Side-chain swaps in a minibinder against a flavin reductase family protein

The target is a flavin reductase family protein from Actinomycetes.

Target sequence: MSATGRTTTSATAPPHHDAPGHAPSADFKDAMAALCSPVTVVTARRADGSPCGVTVSAFASLSLDPPMVTIALDRRSSLLPAVRATGRLGVCLLGADDHQLALTFATSGTDRFAAVRWHHENGLPRLSEAPVWLECEATTLVEGGDHVLVLATVRAAGTRQAPTLAYQNRRFGTHQPLPARPVTARS

Starting binder: KSFIERLSPEEREQLMRFFEEQVREAEEEGLELTEAVLMSLFSQALGQFLKENGLFEDDLKFGLGPPKEDFFEAFEVIKEEFYRRRN

Here is the predicted structure of the unmutated complex.
Amino acid sequence: MSATGRTTTSATAPPHHDAPGHAPSADFKDAMAALCSPVTVVTARRADGSPCGVTVSAFASLSLDPPMVTIALDRRSSLLPAVRATGRLGVCLLGADDHQLALTFATSGTDRFAAVRWHHENGLPRLSEAPVWLECEATTLVEGGDHVLVLATVRAAGTRQAPTLAYQNRRFGTHQPLPARPVTARS
Amino acid sequence: KSFIERLSPEEREQLMRFFEEQVREAEEEGLELTEAVLMSLFSQALGQFLKENGLFEDDLKFGLGPPKEDFFEAFEVIKEEFYRRRN
Repeated sequence: MSATGRTTTSATAPPHHDAPGHAPSADFKDAMAALCSPVTVVTARRADGSPCGVTVSAFASLSLDPPMVTIALDRRSSLLPAVRATGRLGVCLLGADDHQLALTFATSGTDRFAAVRWHHENGLPRLSEAPVWLECEATTLVEGGDHVLVLATVRAAGTRQAPTLAYQNRRFGTHQPLPARPVTARS
Repeated sequence: KSFIERLSPEEREQLMRFFEEQVREAEEEGLELTEAVLMSLFSQALGQFLKENGLFEDDLKFGLGPPKEDFFEAFEVIKEEFYRRRN
């Protein structure tokens, strides 16, 4: 009885957040904040030739053969029309000192490139200081809630050895290798 | 109310100071203050402002900022005040 008489939460009862039409819960947002993510600026060229770019942390490798990545873009992103029209995009993996670039390209502007160092790389906008560059061709666009998942083949890649930018717990940072295990003389 | 109209006087002054700092740094590097350059510098200042006030953290993961209309209105308000202060 005390186990049964002390059942203050019924078998129906733990709170959960699966009701239809629910706003995203604070628990989901906190879980996603805990995820350590790369920070990229994804770029494309508009029909008028002007550059566009947006900060993306929903970026991952997908395949080695063929070389592929995934990129999730907000359905309302101004980048999507350019990607749909050309099938081409660039990915700039930002360096550890580039948090201002990340913030710049996360805002809603049209002339964000005017005060940053960038250049054309095979017809795509490339941020000049980003240590990693991927030239991509979009192969599949998949609807995923309020985002579009872009599956893309990597046609060219460039890497400069430098620490890259990470975002976790709502803070910018960089990868820090774990300490080497102490070497002991005995077993 | 638009984004800029919702800011407190203290918040608007903070955003203005971030913008002035970006402009000062750009001038020290020799950039000409064209409309396009000023908009780029405002994007940098706005991003910093949103981050420091906790208005940006969930949006970075999903790529959202204020709507475009609100962005351009805020830029015009801040740019006008910037020129007023220089006179």

All structures and outcomes here come from computational prediction, and none has been measured in the laboratory.

Relative to the starting design, the binder swap A36Y makes the predicted interaction much weaker. A36, in helix 2, rests against target D111, and with tyrosine there the binder has no reliable placement. The ring is probably too large for the space.

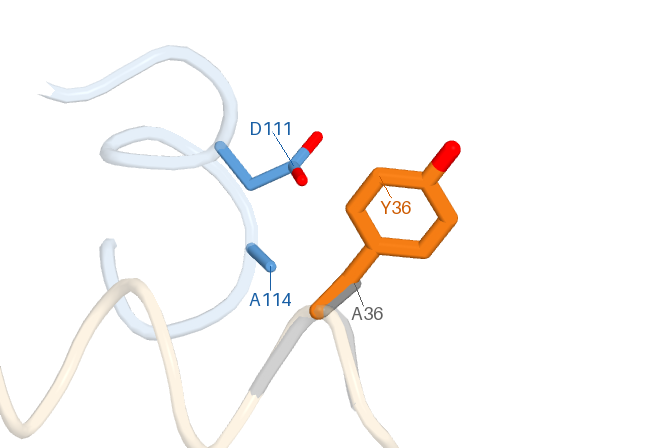
A36Y overlaid on the earlier pose, with the old side chain gray, the new one orange, and target D111 and A114 blue. These views use one predicted model apiece and draw its polar contacts as dashes; the description keeps to bonds found in a majority of the models.

The next swap is Q44G, and its predicted effect is a much tighter hold. The glutamine in helix 2 lies against target T104, whereas glycine makes a backbone hydrogen bond to target Q100. Binder L60 loses a contact with target T55. Removing the side chain may let the helix sit closer. Q44G is carried forward as the running best.

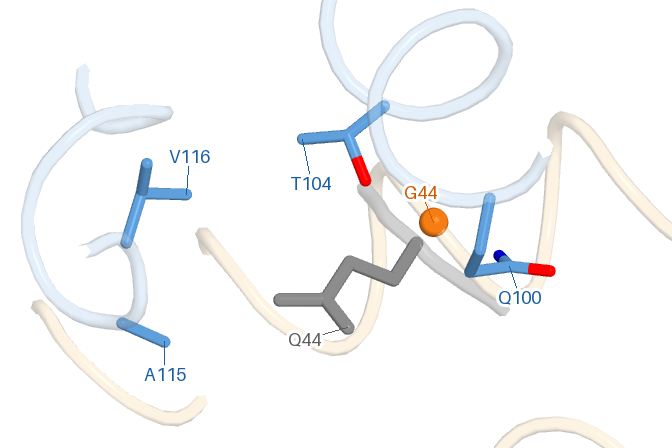
Q44G beside target Q100, T104, A115 and V116.

A36E pushes predicted binding sharply downward. Alanine now only grazes target D111 and A114, and the glutamate candidate finds no dependable pose. Repulsion from D111 could contribute, but neutral tyrosine also fails here, so size is the simpler explanation.

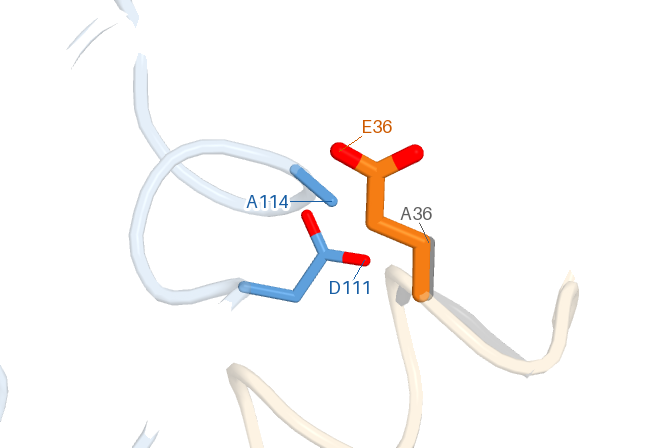
A36E overlaid on the earlier pose, near target D111 and A114.

The expectation for V37M with E57Q is greatly weakened binding. In the running best, V37 touches target A114, and E57, in helix 3, touches target R170. The candidate cannot be placed with confidence. Either a longer side chain at 37 or the loss of negative charge beside arginine could be responsible.

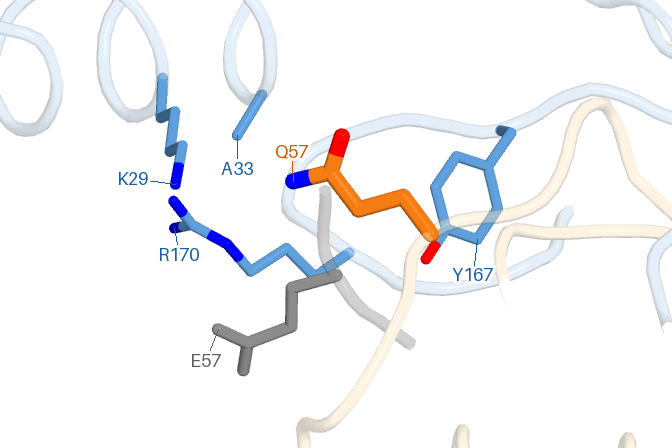
E57Q overlaid on the earlier pose, near target K29, A33, Y167 and R170.

In the F56I variant, the modelled hold is much weaker. F56, in helix 3, lies against the nonpolar target residues L103 and A106, and isoleucine yields no convincing complex. A shorter, branched side chain probably cannot cover this patch as the ring does.

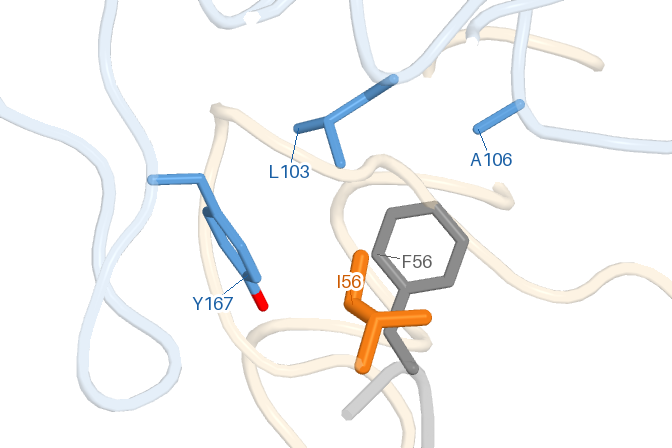
F56I overlaid on the earlier pose, near target L103, A106 and Y167.

Relative to the running best, S40Y with A45N makes the predicted interaction far weaker. S40 nestles into a target loop, hydrogen bonding to the backbone of D111, R112 and A115, while binder A45 only brushes target Q100. No reliable pose remains. Crowding at 40 seems the likelier cause, although neither swap is tested alone.

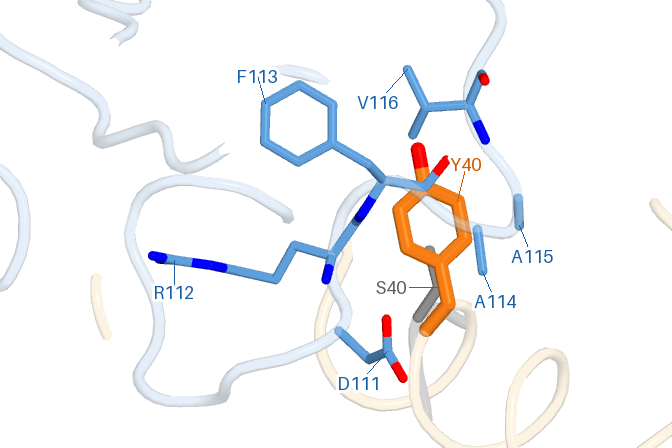
S40Y overlaid on the earlier pose, against the target loop from D111 to V116.

For D58G, the computed effect is a much looser hold. D58 forms a salt bridge with target K29, and the glycine candidate has no settled position on the target. Glycine removes the charge and may also destabilize helix 3.

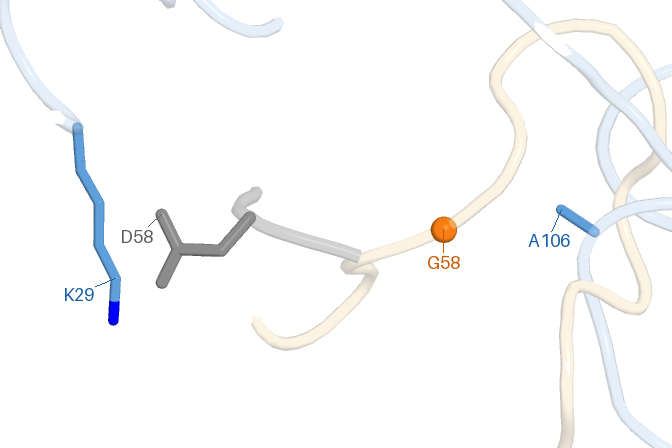
D58G overlaid on the earlier pose, with target K29 and A106.

F56V drives predicted binding steeply downward. Without the ring against target L103 and A106, the binder's placement is again uncertain. Valine and isoleucine are both hydrophobic, so the position seems to need reach or shape as well. The running best still carries only Q44G.

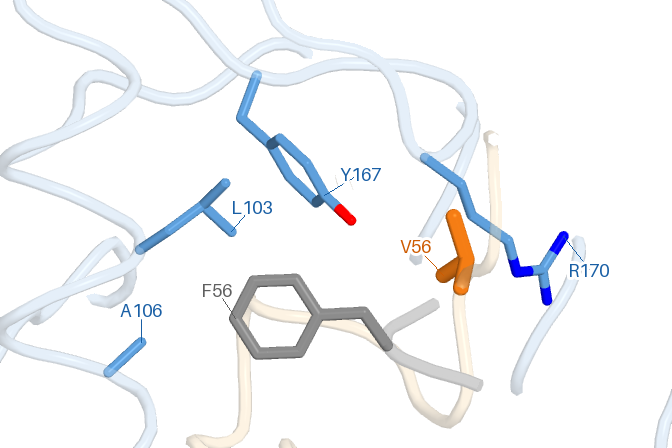
F56V near target L103, A106, Y167 and R170.

K51Y is expected to strengthen binding. The lysine in helix 2 touches target L103 and Y167 and hydrogen bonds to the backbone of target R170. Tyrosine keeps the L103 contact and lies against target R171 and F172, hydrogen bonding to R171 and the F172 backbone. A ring tipped with a hydroxyl appears to suit this partly polar surface. K51Y joins the running best.

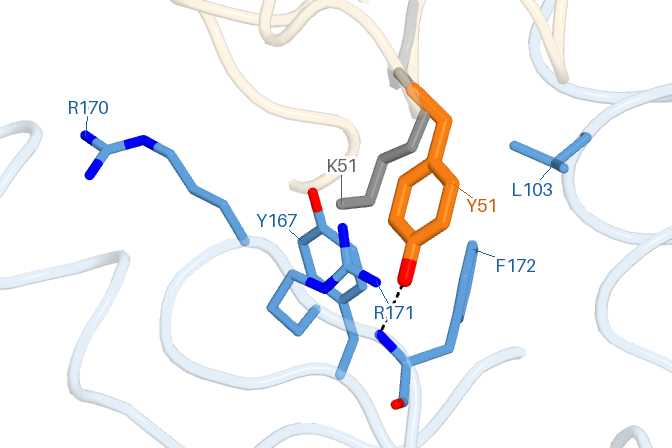
K51Y among target L103, Y167, R170, R171 and F172.

In the variant with D58N and K61I, the predicted hold is about the same. N58 replaces the salt bridge to target K29 with a hydrogen bond, and the backbone of binder E57 adds another. K61 touches target Y167 and hydrogen bonds to target S37 and the M32 and L35 backbones, whereas I61 simply rests against M32. Gains may offset losses, and a charge at 58 appears dispensable in this setting. Neither swap is kept.

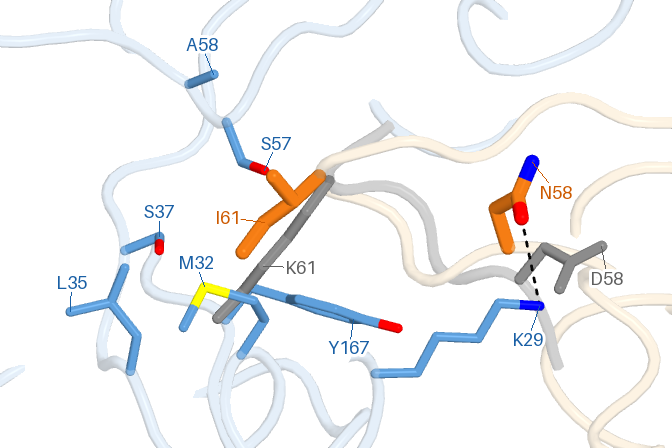
K61I and D58N near target K29, M32, L35, S37 and Y167.

Relative to the running best, M39N makes the modelled interaction stronger. Methionine in helix 2 merely leans on target D111. Asparagine retains that contact and adds hydrogen bonds to target T110 and the backbones of T110 and D111, while binder D58 gains a salt bridge to target R170. A short amide seems well matched to the loop's polar groups. M39N is carried forward.

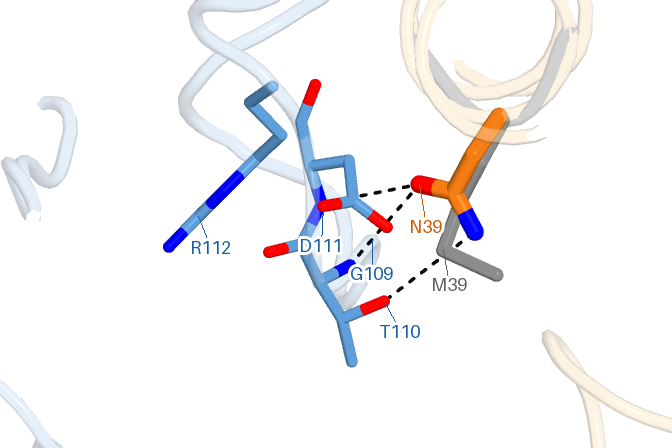
M39N beside target G109, T110, D111 and R112.

The next candidate combines N39K and F56V, and the predicted effect is a looser hold. K39 trades the asparagine's hydrogen bonds for a salt bridge with target D111, and V56 makes no lasting target contact. Binder L46 gains contact with target T107, while binder D58 loses its bridge to target R170. F56V was harmful alone in an earlier background, so the loss cannot be pinned on lysine.

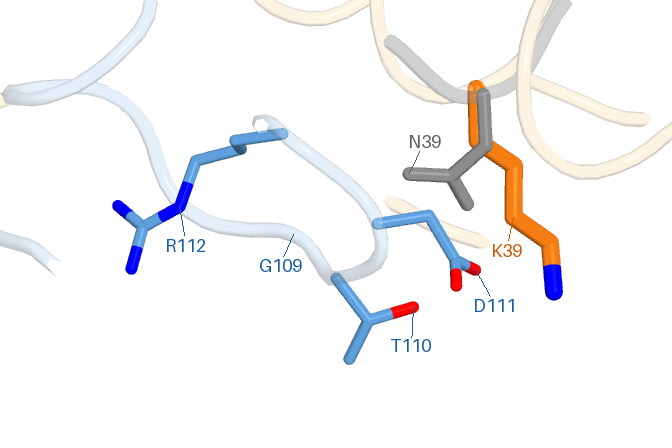
N39K beside target G109, T110, D111 and R112.

G47I sends computed binding far downward. G47, in helix 2, just skims target L103 and T107, and isoleucine leaves no trustworthy pose. The light contact probably marks a close approach with no room for a bulky side chain.

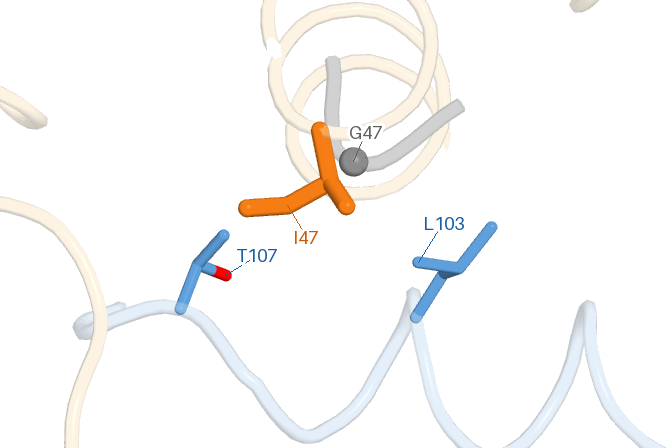
G47I near target L103 and T107.

The prediction for A36N with G63H is weaker binding. N36 still touches target D111, while loop residue 63, which skimmed target T55 and D74, now skims only D74. Binder N39 loses its contacts with D111, and binder F56 leaves target L103. New contacts from binder S43, E57 and L64 apparently do not compensate. The result fits a size limit at 36, although histidine may share the blame.

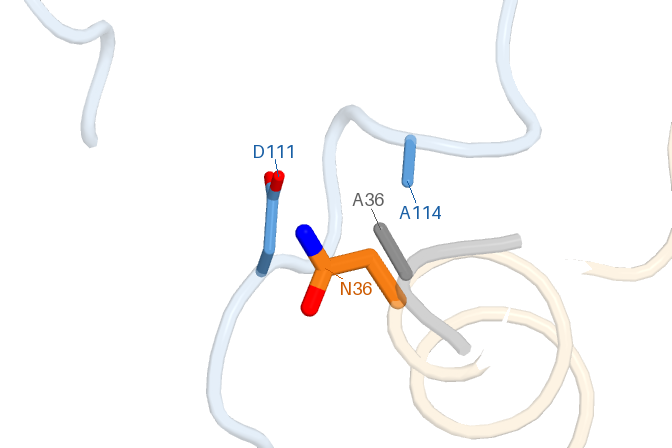
A36N near target D111 and A114.

In the G65M variant, the modelled hold is essentially unchanged. This loop position grazes target A106 and S108, and methionine adds only a faint touch on target T107. Binder D58 switches its salt bridge from target R170 to K29. The added side chain seems to find little to grip, and it is not kept.

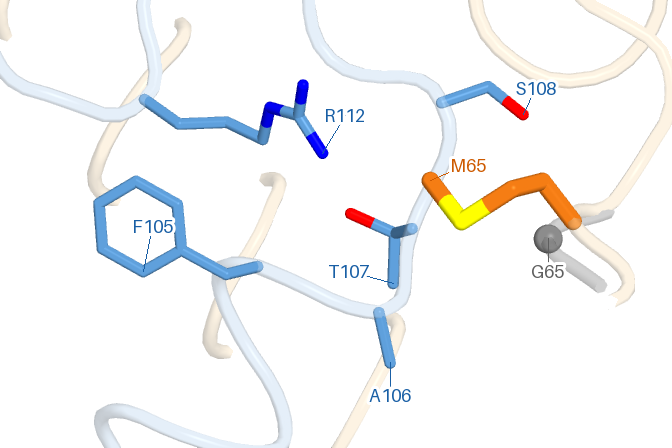
G65M near target F105, A106, T107, S108 and R112.

Relative to the running best, D59A with F72E makes the predicted interaction stronger. D59 has no steady partner on the target, and A59 only brushes target A106. In helix 4, E72 hydrogen bonds to target T110, where phenylalanine only rested. Binder E57 gains contact with target A33 and a backbone hydrogen bond to target Y167, and binder L46 meets target T107, while binder N39, D58 and K61 each lose a polar interaction. Alanine may steady helix 3 and glutamate may suit the threonine hydroxyl, but their effects cannot be separated. Both are carried forward.

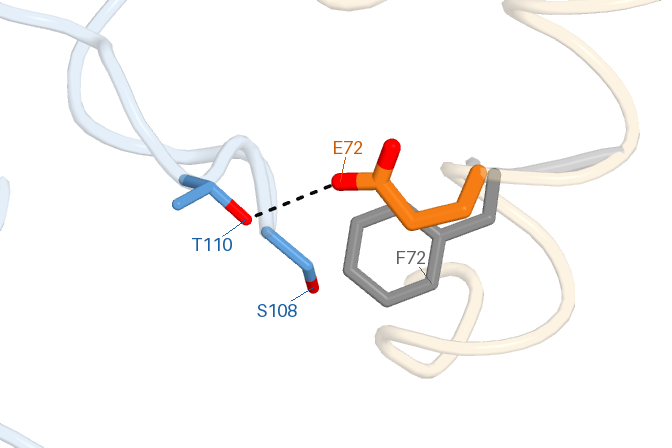
F72E near target S108 and T110.

With L55G, the computed hold is neither tighter nor looser. Glycine gives up the leucine's contact with T4, near the target's N-terminus, and binder E57 loses its backbone hydrogen bond to target Y167. These contacts appear to matter little, and the running best keeps its leucine.

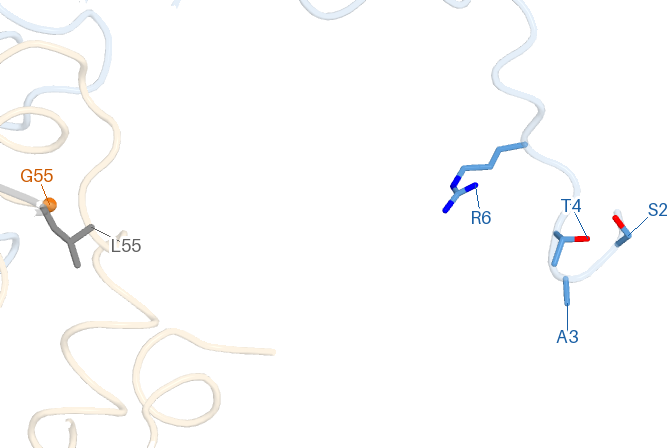
L55G near target S2, A3, T4 and R6.

F62I pushes predicted binding strongly downward. From a binder loop, F62 presses against target helix residues F28, K29 and M32. With isoleucine the pose shifts, residue 62 meets target T55 and Y167 instead, and binder S43 and E57 lose contacts. The ring probably anchors the binder's orientation.

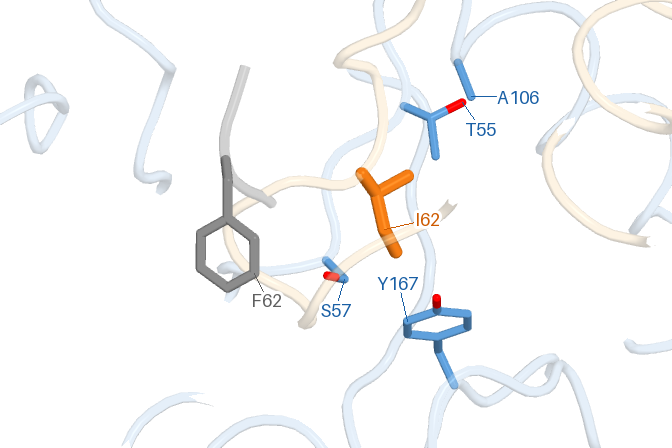
F62I with the old binder overlaid on the new pose, near target T55, S57, A106 and Y167.

The best design overall carries M39N, Q44G, K51Y, D59A and F72E. Its interface is confidently modelled, and it is predicted to bind far better than the start.

Final binder: KSFIERLSPEEREQLMRFFEEQVREAEEEGLELTEAVLNSLFSGALGQFLYENGLFEDALKFGLGPPKEDFEEAFEVIKEEFYRRRN

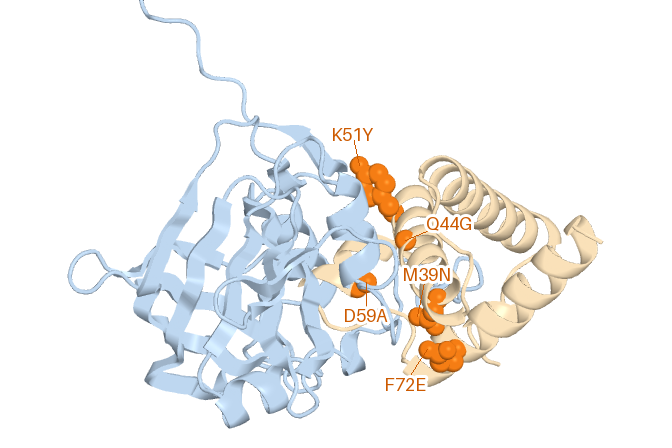
The whole final complex, with the target pale blue, the binder pale orange and side chains that differ from the start as orange spheres.

Against this target, the predictions favor small residues along binder helix 2: alanine at 36 and glycine at 44 and 47. Short polar residues, asparagine at 39 and serine at 40, bond to the target's loop backbone between T110 and A115. Aromatic residues appear to anchor the rest, with binder Y51 against target R171 and F172, F56 against target L103 and A106, and F62 against target F28 and M32. Position 58 seems to need a polar partner for target K29, and A59 and E72 are favored as a pair. The predictions argue against bulk at 36 and 47, and probably at 40, against glycine at 58, and against replacing the rings at 56 and 62 with smaller branched side chains.